Designing an antibody against a Paenibacillus PqqD family protein

A phenylalanine stands out at this site, set on a helix with an acidic residue about one turn to either side. It belongs to the target, a PqqD family protein from Paenibacillus, and the binder is an antibody Fv. All structures and binding outcomes here are computed, not measured.

Target sequence: MAEYSRKAGCEAVRLDDEWMIVDTERATITKVNHTGGLCWTLLSGPQTAASLAEEFRLLYGTDPEVLEQELHSFLTDLHGCGLVERVY

Starting design: VH: EVQLLESGGGLVQPGGSLRLSCAASGFIIRLYNISWVRQAPGKGLEWVSAIGDIGGSTYYADSVKGRFTISRDNSKNTLYLQMNSLRAEDTAVYYCAKENMIAPAADFWGQGTLVTVSS VL: DIVMTQSPDSLAVSLGERATINCKSSQSLLDEISDKDELAWYQQKPGQPPKLLIYWASKRASGVPDRFSGSGSGTDFTLTISSLQAEDVAVYYCQQSLQKPYTFGQGTKVEIK

Co-folded model of the target and the binder:
């Protein structure tokens, strides 16, 4: 469906129980949990909610359809924060 | 569909113990921050405890610290709250709630389980 | 602990009219790292668990009707229901999640006038 990729100039740093996504252009920091950080790692290339869910199925044996809805919401939040770009 | 189902509530005497369970279906609890929030009858909401996602820490409100223990069994996709040295003021409906990946806001809640502490 | 104080304790509003609920924190809820106000609003209907309406002070959660909006920053926050509907009769809670323990306001009961 909708594909997203990382916006240029955004890097993530892991600290304790969180990940911090630093946008150097806008000088912002966005906090996500470890699962969000794993998603960010996978966004090194273009991803959909479905392709991310498949990655988690491979890692944890989850049902991709159940996780896909949550990942769609997360990608929408990252997009709203200006951290990912929608691929048209 | 996502579900959180609390169980283990009941009537217990002061000083007693209960173990609450929160069984998750439709998602994997290890991927989320999960919390317990309680509500005394006719009263407001009180955050009680939380456990972080992958390898995460545990946290407690001062009112329960040392008496309550939060834990998670990933193989059973279930969250627990062990409640010891129970007091009358612990009487409440106990909810488990799943937090958003990006904001510490509880975007899904179970239906709750009633704990009554009375002599 | 951060104390959250809501006003009013109860509110009666005619159908279709605006309802406004205020929440004040004892200290700023602005996360200096993320520049987000860590403030959420929840709706609780009788006999039901709470439901998330707003997070980050003004961001509407998925599936929440447009008539709900949040505003404010720092220590002063507002939940507005622009046109009250019958199904909006509930108790509303603000919650800070800047630091543990996360704390709630005492609640505001909204009724139809």
């Amino acid at each position: 469906m909708a594909e997203y990729s990382r916006k240029a100039g955004c890097e993530a740093v892991r600290l304790d129980d969180e990940w911090m996504i630093v946008d150097t252009e806008r000088a912002t920091i966005t906090k996500v949990n470890h699962t969000g950080g794993l998603c960010w790692t996978l966004l090194s290339g273009p991803q959909t909610a479905a392709s991310l869910a498949e990655e988690f199925r491979l890692l944890y044996g989850t049902d991709p359809e159940v996780l896909e809805q949550e990942l769609h919401s997360f990608l929408t939040d990252l997009h709203g924060c200006g951290l990912v770009e929608r691929v048209y | 569909e996502v579900q959180l189902l609390e169980s283990g509530g009941g009537l217990v005497q002061p000083g007693g113990s209960l173990r609450l369970s929160c069984a998750a279906s439709g998602f994997i609890i290890r991927l989320y921050n999960i919390s317990w929030v309680r509500q005394a009858p006719g009263k407001g909401l009180e955050w009680v405890s939380a456990i972080g996602d992958i390898g995460g820490s545990t946290y407690y409100a001062d009112s329960v610290k040392g008496r309550f223990t939060i834990s998670r069994d990933n193989s059973k996709n279930t969250l627990y709250l062990q409640m010891n040295s129970l007091r009358a003021e612990d009487t409440a409906v106990y909810y488990c709630a799943k937090e958003n990946m990006i904001a510490p806001a509880a975007d899904f809640w179970g239906q709750g389980t009633l704990v009554t502490v009375s002599s | 602990d951060i104390v959250m104080t809501q006003s009013p304790d109860s509110l009666a509003v005619s159908l279709g009219e605006r309802a406004t609920i205020n929440c004040k924190s004892s200290q700023s809820l602005l996360d200096e790292i993320s520049d987000k106000d860590e403030l959420a609003w929840y709706q609780q209907k009788p006999g039901q668990p709470p439901k998330l309406l707003i997070y980050w002070a003004s961001k509407r959660a998925s599936g929440v009707p447009d008539r709900f909006s949040g505003s404010g920053s720092g220590t002063d926050f507002t939940l507005t229901i622009s046109s009250l509907q019958a199904e909006d009769v509930a108790v509303y809670y603000c919650q800070q999640s800047l630091q543990k323990p996360y704390t709630f306001g005492q609640g505001t009961k909204v009724e139809i006038k």

Numbering runs sequentially along each chain. Binder residues are marked VH or VL, and unmarked residues are the target's. Each step is compared with the baseline, the best design so far.

Does VH M101→L + I102→D weaken binding?

Prediction: Yes, severely. In the starting design, these CDR-H3 residues both lean on F74. VH M101 also shares a backbone hydrogen bond with N33, while VH I102 contacts T30, V32 and D77. The variant has no reliable pose. A charge in this largely nonpolar patch, beside acidic D77, is a plausible cause, though the leucine may contribute.

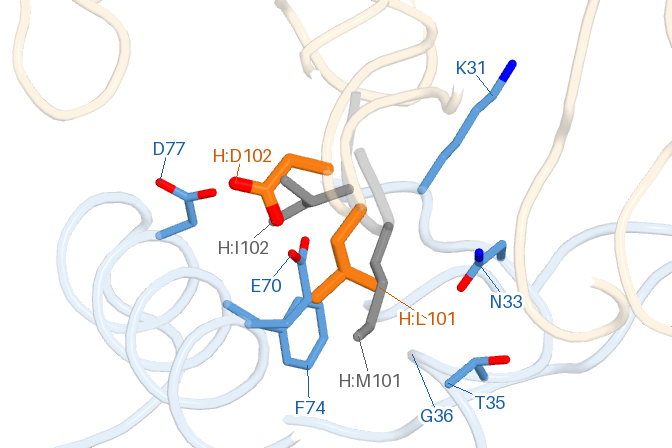
VH M101→L + I102→D, laid onto the earlier pose near N33, F74 and D77, with old side chains gray, new ones orange and target residues blue. The close-ups each come from a single predicted structure, whose polar contacts are dashed; the discussion ignores those that don't recur across predictions.

Would you expect VH F27→M + I54→V to destabilise the complex?

Prediction: No, the complex is likely stabilised. In CDR-H1, VH F27 only grazes V66, and methionine makes no lasting contact. In CDR-H2, the smaller valine rests on H34 as isoleucine does. VH M101 gains contact with L71, while VH L31 loses its backbone hydrogen bond to N33. These shifts do not clearly explain the gain. Both mutations enter the baseline.

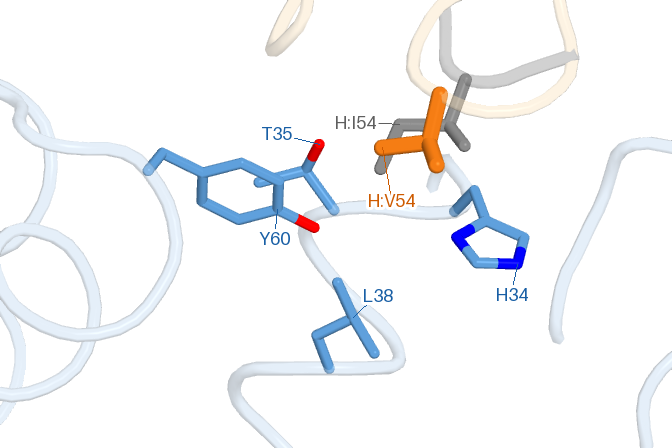
VH I54→V beside target H34, T35 and Y60.

Should VL I33→D be avoided?

Prediction: No, it boosts binding. This CDR-L1 isoleucine lies against I29 and K31, whereas the aspartate variant forms a backbone-to-backbone hydrogen bond with I29. VH L31 regains its bond to N33 and VH G55 gains one to D17, although VL D31 loses its salt bridge with K31. The loop may settle better along the target strand. The mutation joins the baseline.

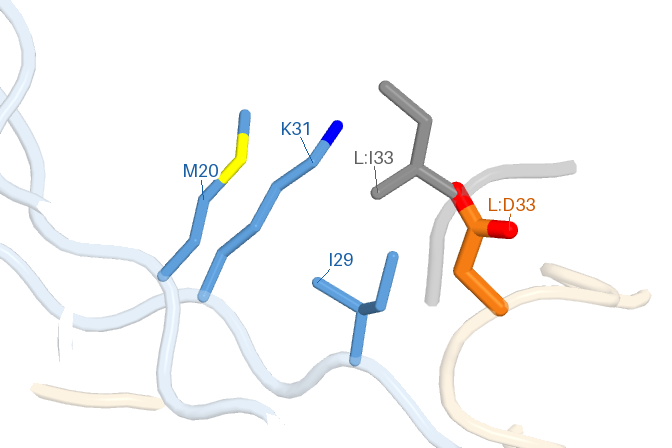
VL I33→D beside target M20, I29 and K31.

Can you tell me whether VH I102→L improves or worsens binding?

Prediction: It worsens it. Leucine keeps V32, F74 and D77 but loses T30, and the pose shifts. Isoleucine branches closer to the backbone, which probably fits this spot better. The baseline stays.

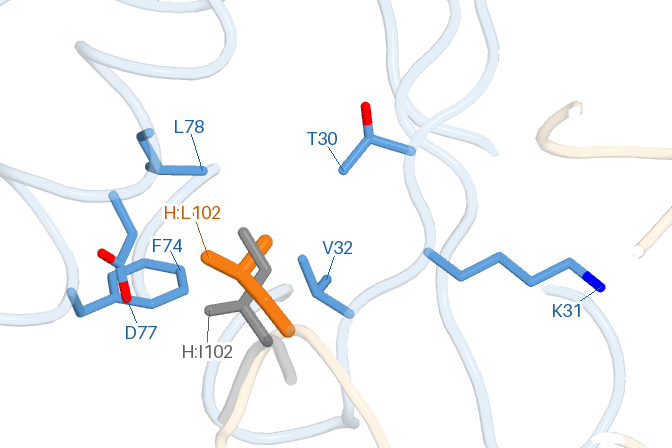
VH I102→L among target T30, V32, F74 and D77.

Is binding preserved, improved or reduced following VH D53→G + M101→P?

Prediction: Greatly reduced. VH D53 in CDR-H2 hydrogen-bonds to the backbone of H34 and T35, at the start of a helix, and glycine has no side chain to do this. Proline lacks both methionine's reach and a backbone NH, which could break the pairing with N33. No dependable pose emerges, and either mutation could be responsible. Neither is kept.

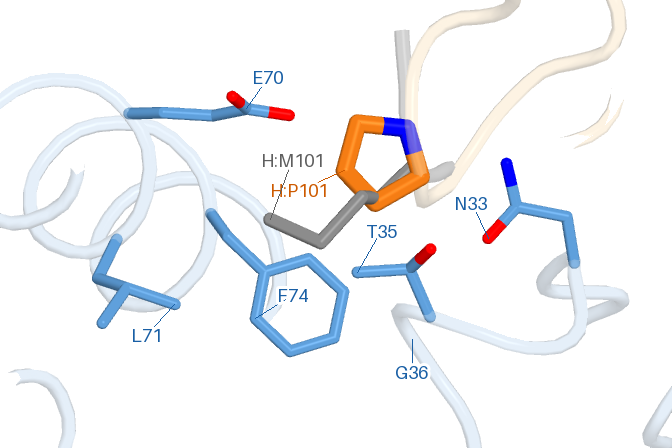
VH M101→P near target N33, T35, E70 and F74.

Does VH L31→I weaken binding?

Prediction: No, binding looks about the same. Both CDR-H1 residues touch Y60 and hydrogen-bond to T35 through their backbone. Isoleucine adds packing on T35 and L67 but gives up the bond to N33, and VH G55 loses its bond to D17. Gains and losses may cancel. The baseline keeps leucine.

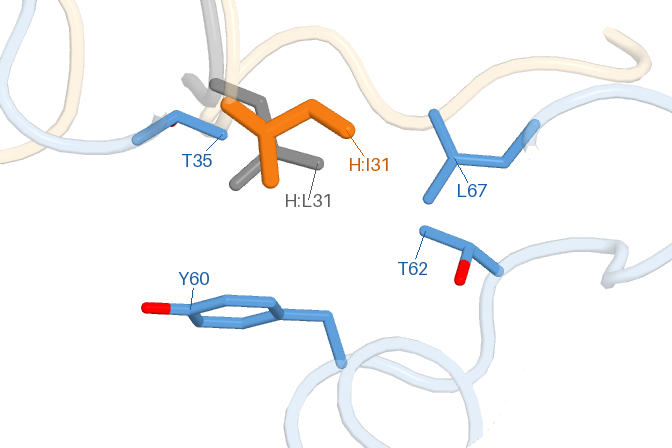
VH L31→I among target T35, Y60 and L67.

Would you expect VL K36→Y to destabilise the complex?

Prediction: Yes, the complex is likely destabilised. The CDR-L1 lysine just brushes C81, and tyrosine only skims I29, T30 and C81, so the ring finds little to hold. Contacts elsewhere are both gained and lost, leaving no clear explanation. The mutation is dropped.

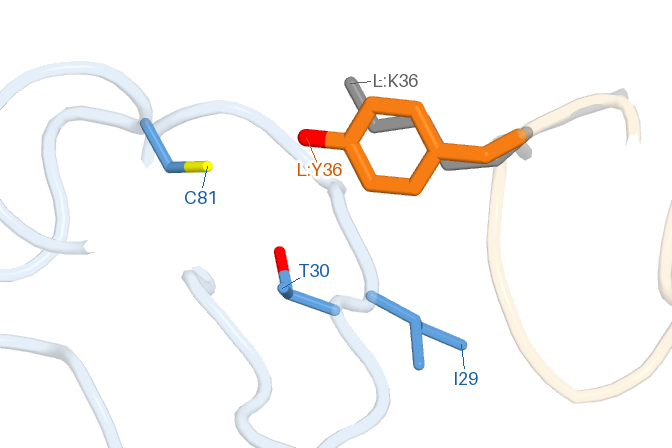
VL K36→Y near target I29, T30 and C81, with the old binder laid onto the new pose.

Should VH D53→L + D107→L be avoided?

Prediction: Yes, binding drops sharply. VH L53 still touches H34 and gains a backbone bond to D17, but the hydrogen bonds to H34 and T35 disappear. In CDR-H3, VH L107 replaces a like charge near E70 with packing, yet VH Y32 loses its hold on E70. Losing the aspartate at the helix start is a likely cost, as in the glycine variant, though neither step isolates it. The baseline stands.

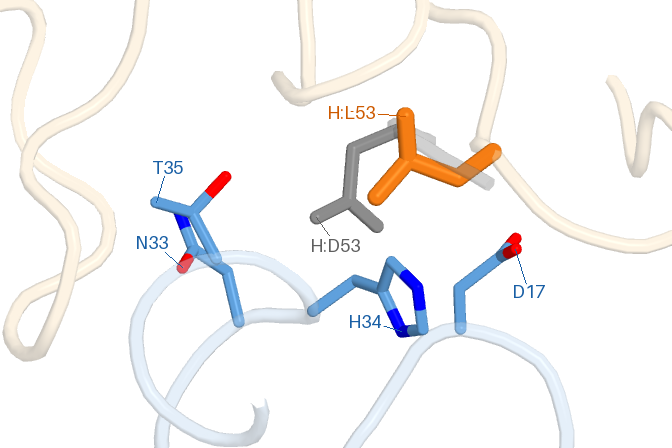
VH D53→L near target D17, N33, H34 and T35.

Can you tell me whether VH G26→F + VL S34→Q improves or worsens binding?

Prediction: Neither; it looks neutral. Like the glycine it replaces, the CDR-H1 phenylalanine hardly reaches the target. In CDR-L1, serine only grazes I29, whereas glutamine lies against T30 and K31 and hydrogen-bonds to the K31 backbone. The added contacts bring no evident net benefit, and the pair is not kept.

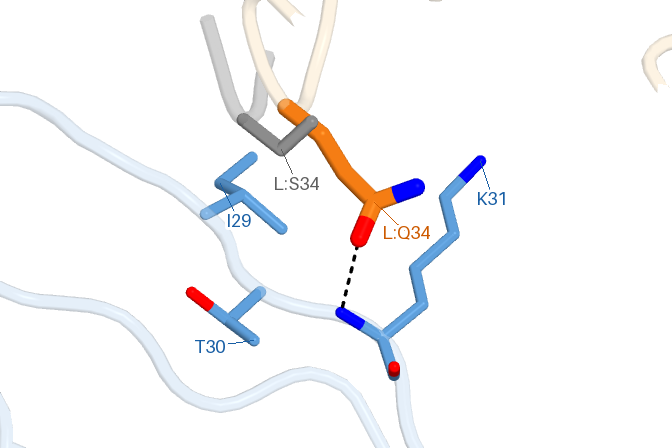
VL S34→Q beside target I29, T30 and K31.

Is binding preserved, improved or reduced following VH I28→T + I102→L + VL S97→T?

Prediction: Reduced. VH position 28 in CDR-H1 touches T62 either way, and VL position 97 in CDR-L3 makes no stable contact with either residue. VH L102 again misses T30, and VH Y32 loses its hydrogen bond to E70. The leucine is the likeliest cause, since it is unfavorable alone. The baseline is unchanged.

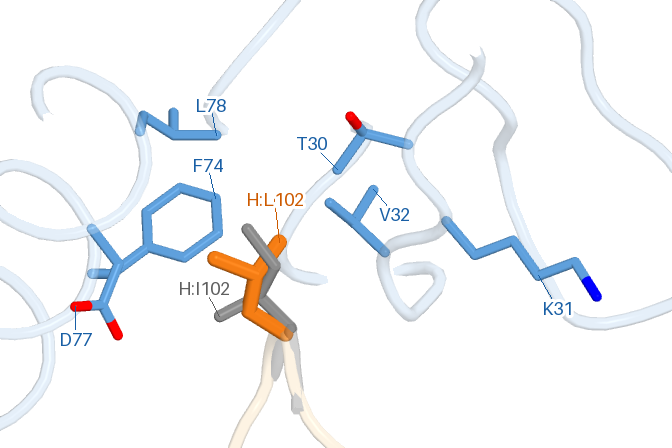
VH I102→L near target T30, V32, F74 and D77.

Does VH Y32→R + I102→L weaken binding?

Prediction: Yes, it does. In CDR-H1, arginine trades tyrosine's hydrogen bond and packing on E70 for a salt bridge. VH L102 once more loses T30, and the pose shifts. The salt bridge does not rescue the leucine variant, but its own worth is unknown. Neither mutation is carried forward.

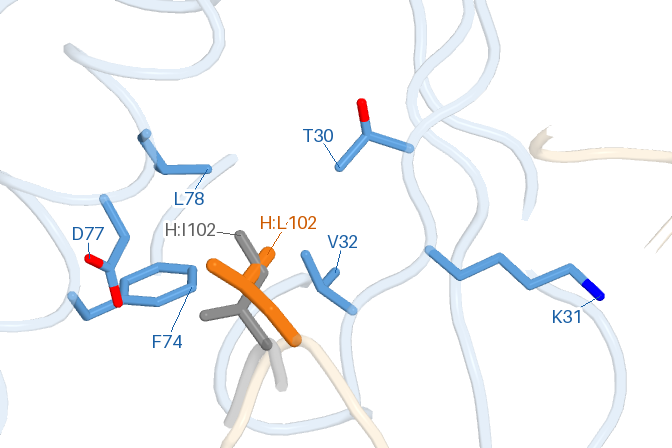
VH I102→L with target T30, V32, F74 and L78.

Would you expect VH L31→I + G55→E + VL E38→Y to destabilise the complex?

Prediction: No, the complex is likely stabilised. In CDR-H2, VH E55 replaces glycine's backbone bond to D17 with a salt bridge to R14 and packing on H34. VH I31 again reaches L67 and loses the bond to N33. VL position 38 in CDR-L1 has no persistent contact before or after. Since the isoleucine is neutral alone, the new charge pair is an appealing but unproven explanation. All three mutations enter the baseline.

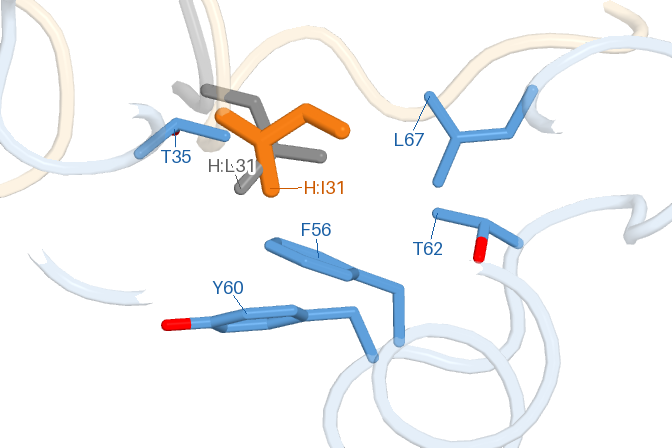
VH L31→I near target T35, F56, Y60 and L67.

Should VH I28→T + P104→M + VL K36→Y be avoided?

Prediction: Yes, binding drops. VH T28 keeps the contact with T62, and VL Y36 now rests on C81. In CDR-H3, VH P104 has no steady contact, whereas methionine reaches K31, V32 and N33. However, VL S34 loses a backbone hydrogen bond with I29, and removing proline may loosen the loop. The baseline holds.

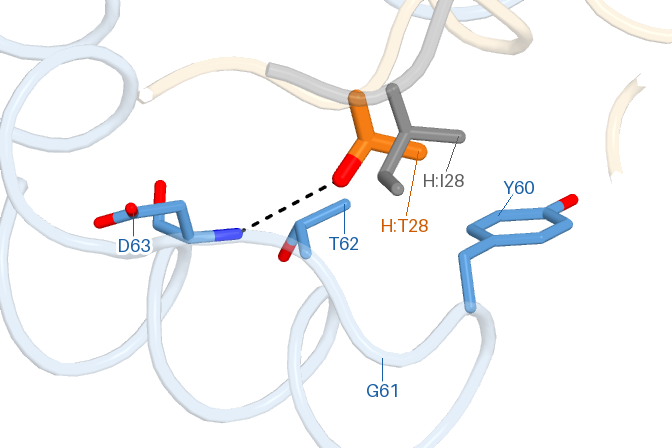
VH I28→T beside target Y60, G61, T62 and D63.

Can you tell me whether VH I28→T + P104→M improves or worsens binding?

Prediction: It worsens it, so the previous loss does not require VL K36→Y. Threonine still touches T62, methionine spreads over E18, K31, V32 and N33, and the bond between VL S34 and I29 is lost again. The cost could lie in the missing proline or the smaller, more polar threonine. Both are set aside.

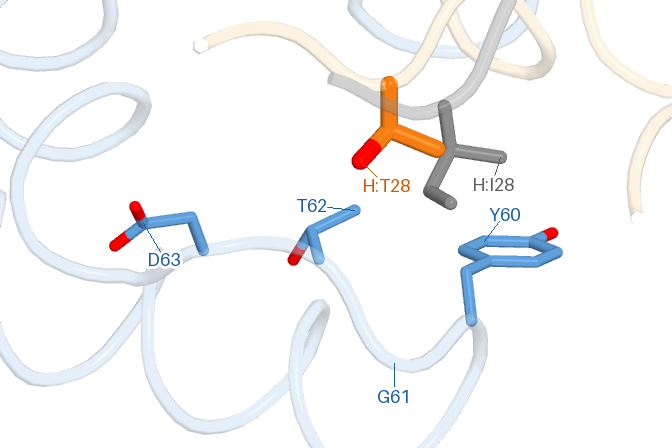
VH I28→T near target Y60, T62 and D63.

Is binding preserved, improved or reduced following VH N100→Y?

Prediction: Reduced. This CDR-H3 asparagine makes only glancing contact with N33 and E70. Tyrosine lies against E70, S73 and F74, with hydrogen bonds to D77 and the backbone of S73 and F74, while VH Y32 loses its packing on E70. The contacts do not explain the decline well, although the ring may crowd its neighbors. The baseline remains.

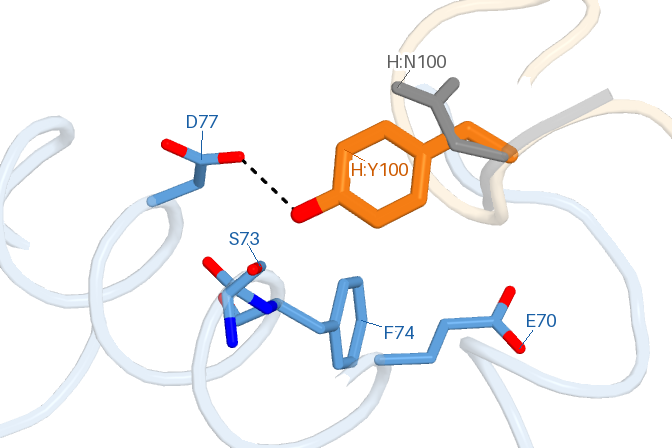
VH N100→Y against target E70, S73, F74 and D77.

The best design overall carries VH F27→M + L31→I + I54→V + G55→E and VL I33→D + E38→Y. It is predicted to bind far better than the starting design, with a confidently modelled interface.

Final design: VH: EVQLLESGGGLVQPGGSLRLSCAASGMIIRIYNISWVRQAPGKGLEWVSAIGDVEGSTYYADSVKGRFTISRDNSKNTLYLQMNSLRAEDTAVYYCAKENMIAPAADFWGQGTLVTVSS VL: DIVMTQSPDSLAVSLGERATINCKSSQSLLDEDSDKDYLAWYQQKPGQPPKLLIYWASKRASGVPDRFSGSGSGTDFTLTISSLQAEDVAVYYCQQSLQKPYTFGQGTKVEIK

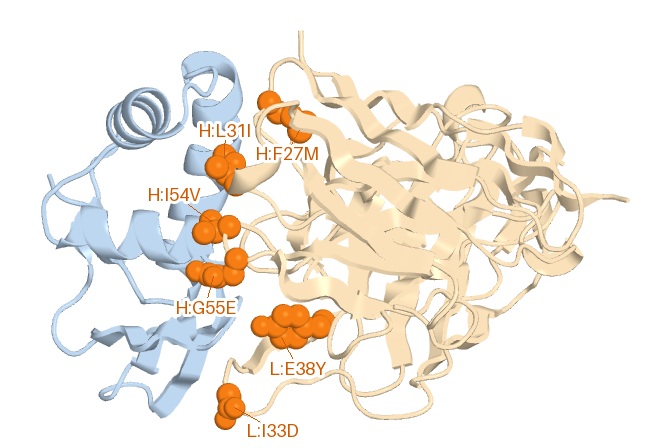
The final complex, with the target pale blue, the binder pale orange and side chains that differ from the start shown as orange spheres.

What does this target want from a binder?

The predictions favor nonpolar side chains around F74: methionine at VH 101, which also pairs with the N33 backbone, and isoleucine at VH 102, which reaches T30 and V32. They favor aspartate at VH 53 for hydrogen bonds to N33, H34 and T35, with either leucine or isoleucine at VH 31 against Y60.

Around this core, the best model places VH E55 against R14, VH S57 and VH Y59 against D17, and VH Y32 and VH K98 against E70. Aspartate is favored over isoleucine at VL 33, where the loop's backbone meets I29, and VL Y55, VL W56 and VL K59 engage D77.

The predictions argue against leucine at VH 102 and tyrosine at VH 100 or VL 36. They also disfavor VH I28→T + P104→M and, most strongly, the combinations that replace VH D53 or VH M101. Extra contacts alone are a poor guide to predicted binding here.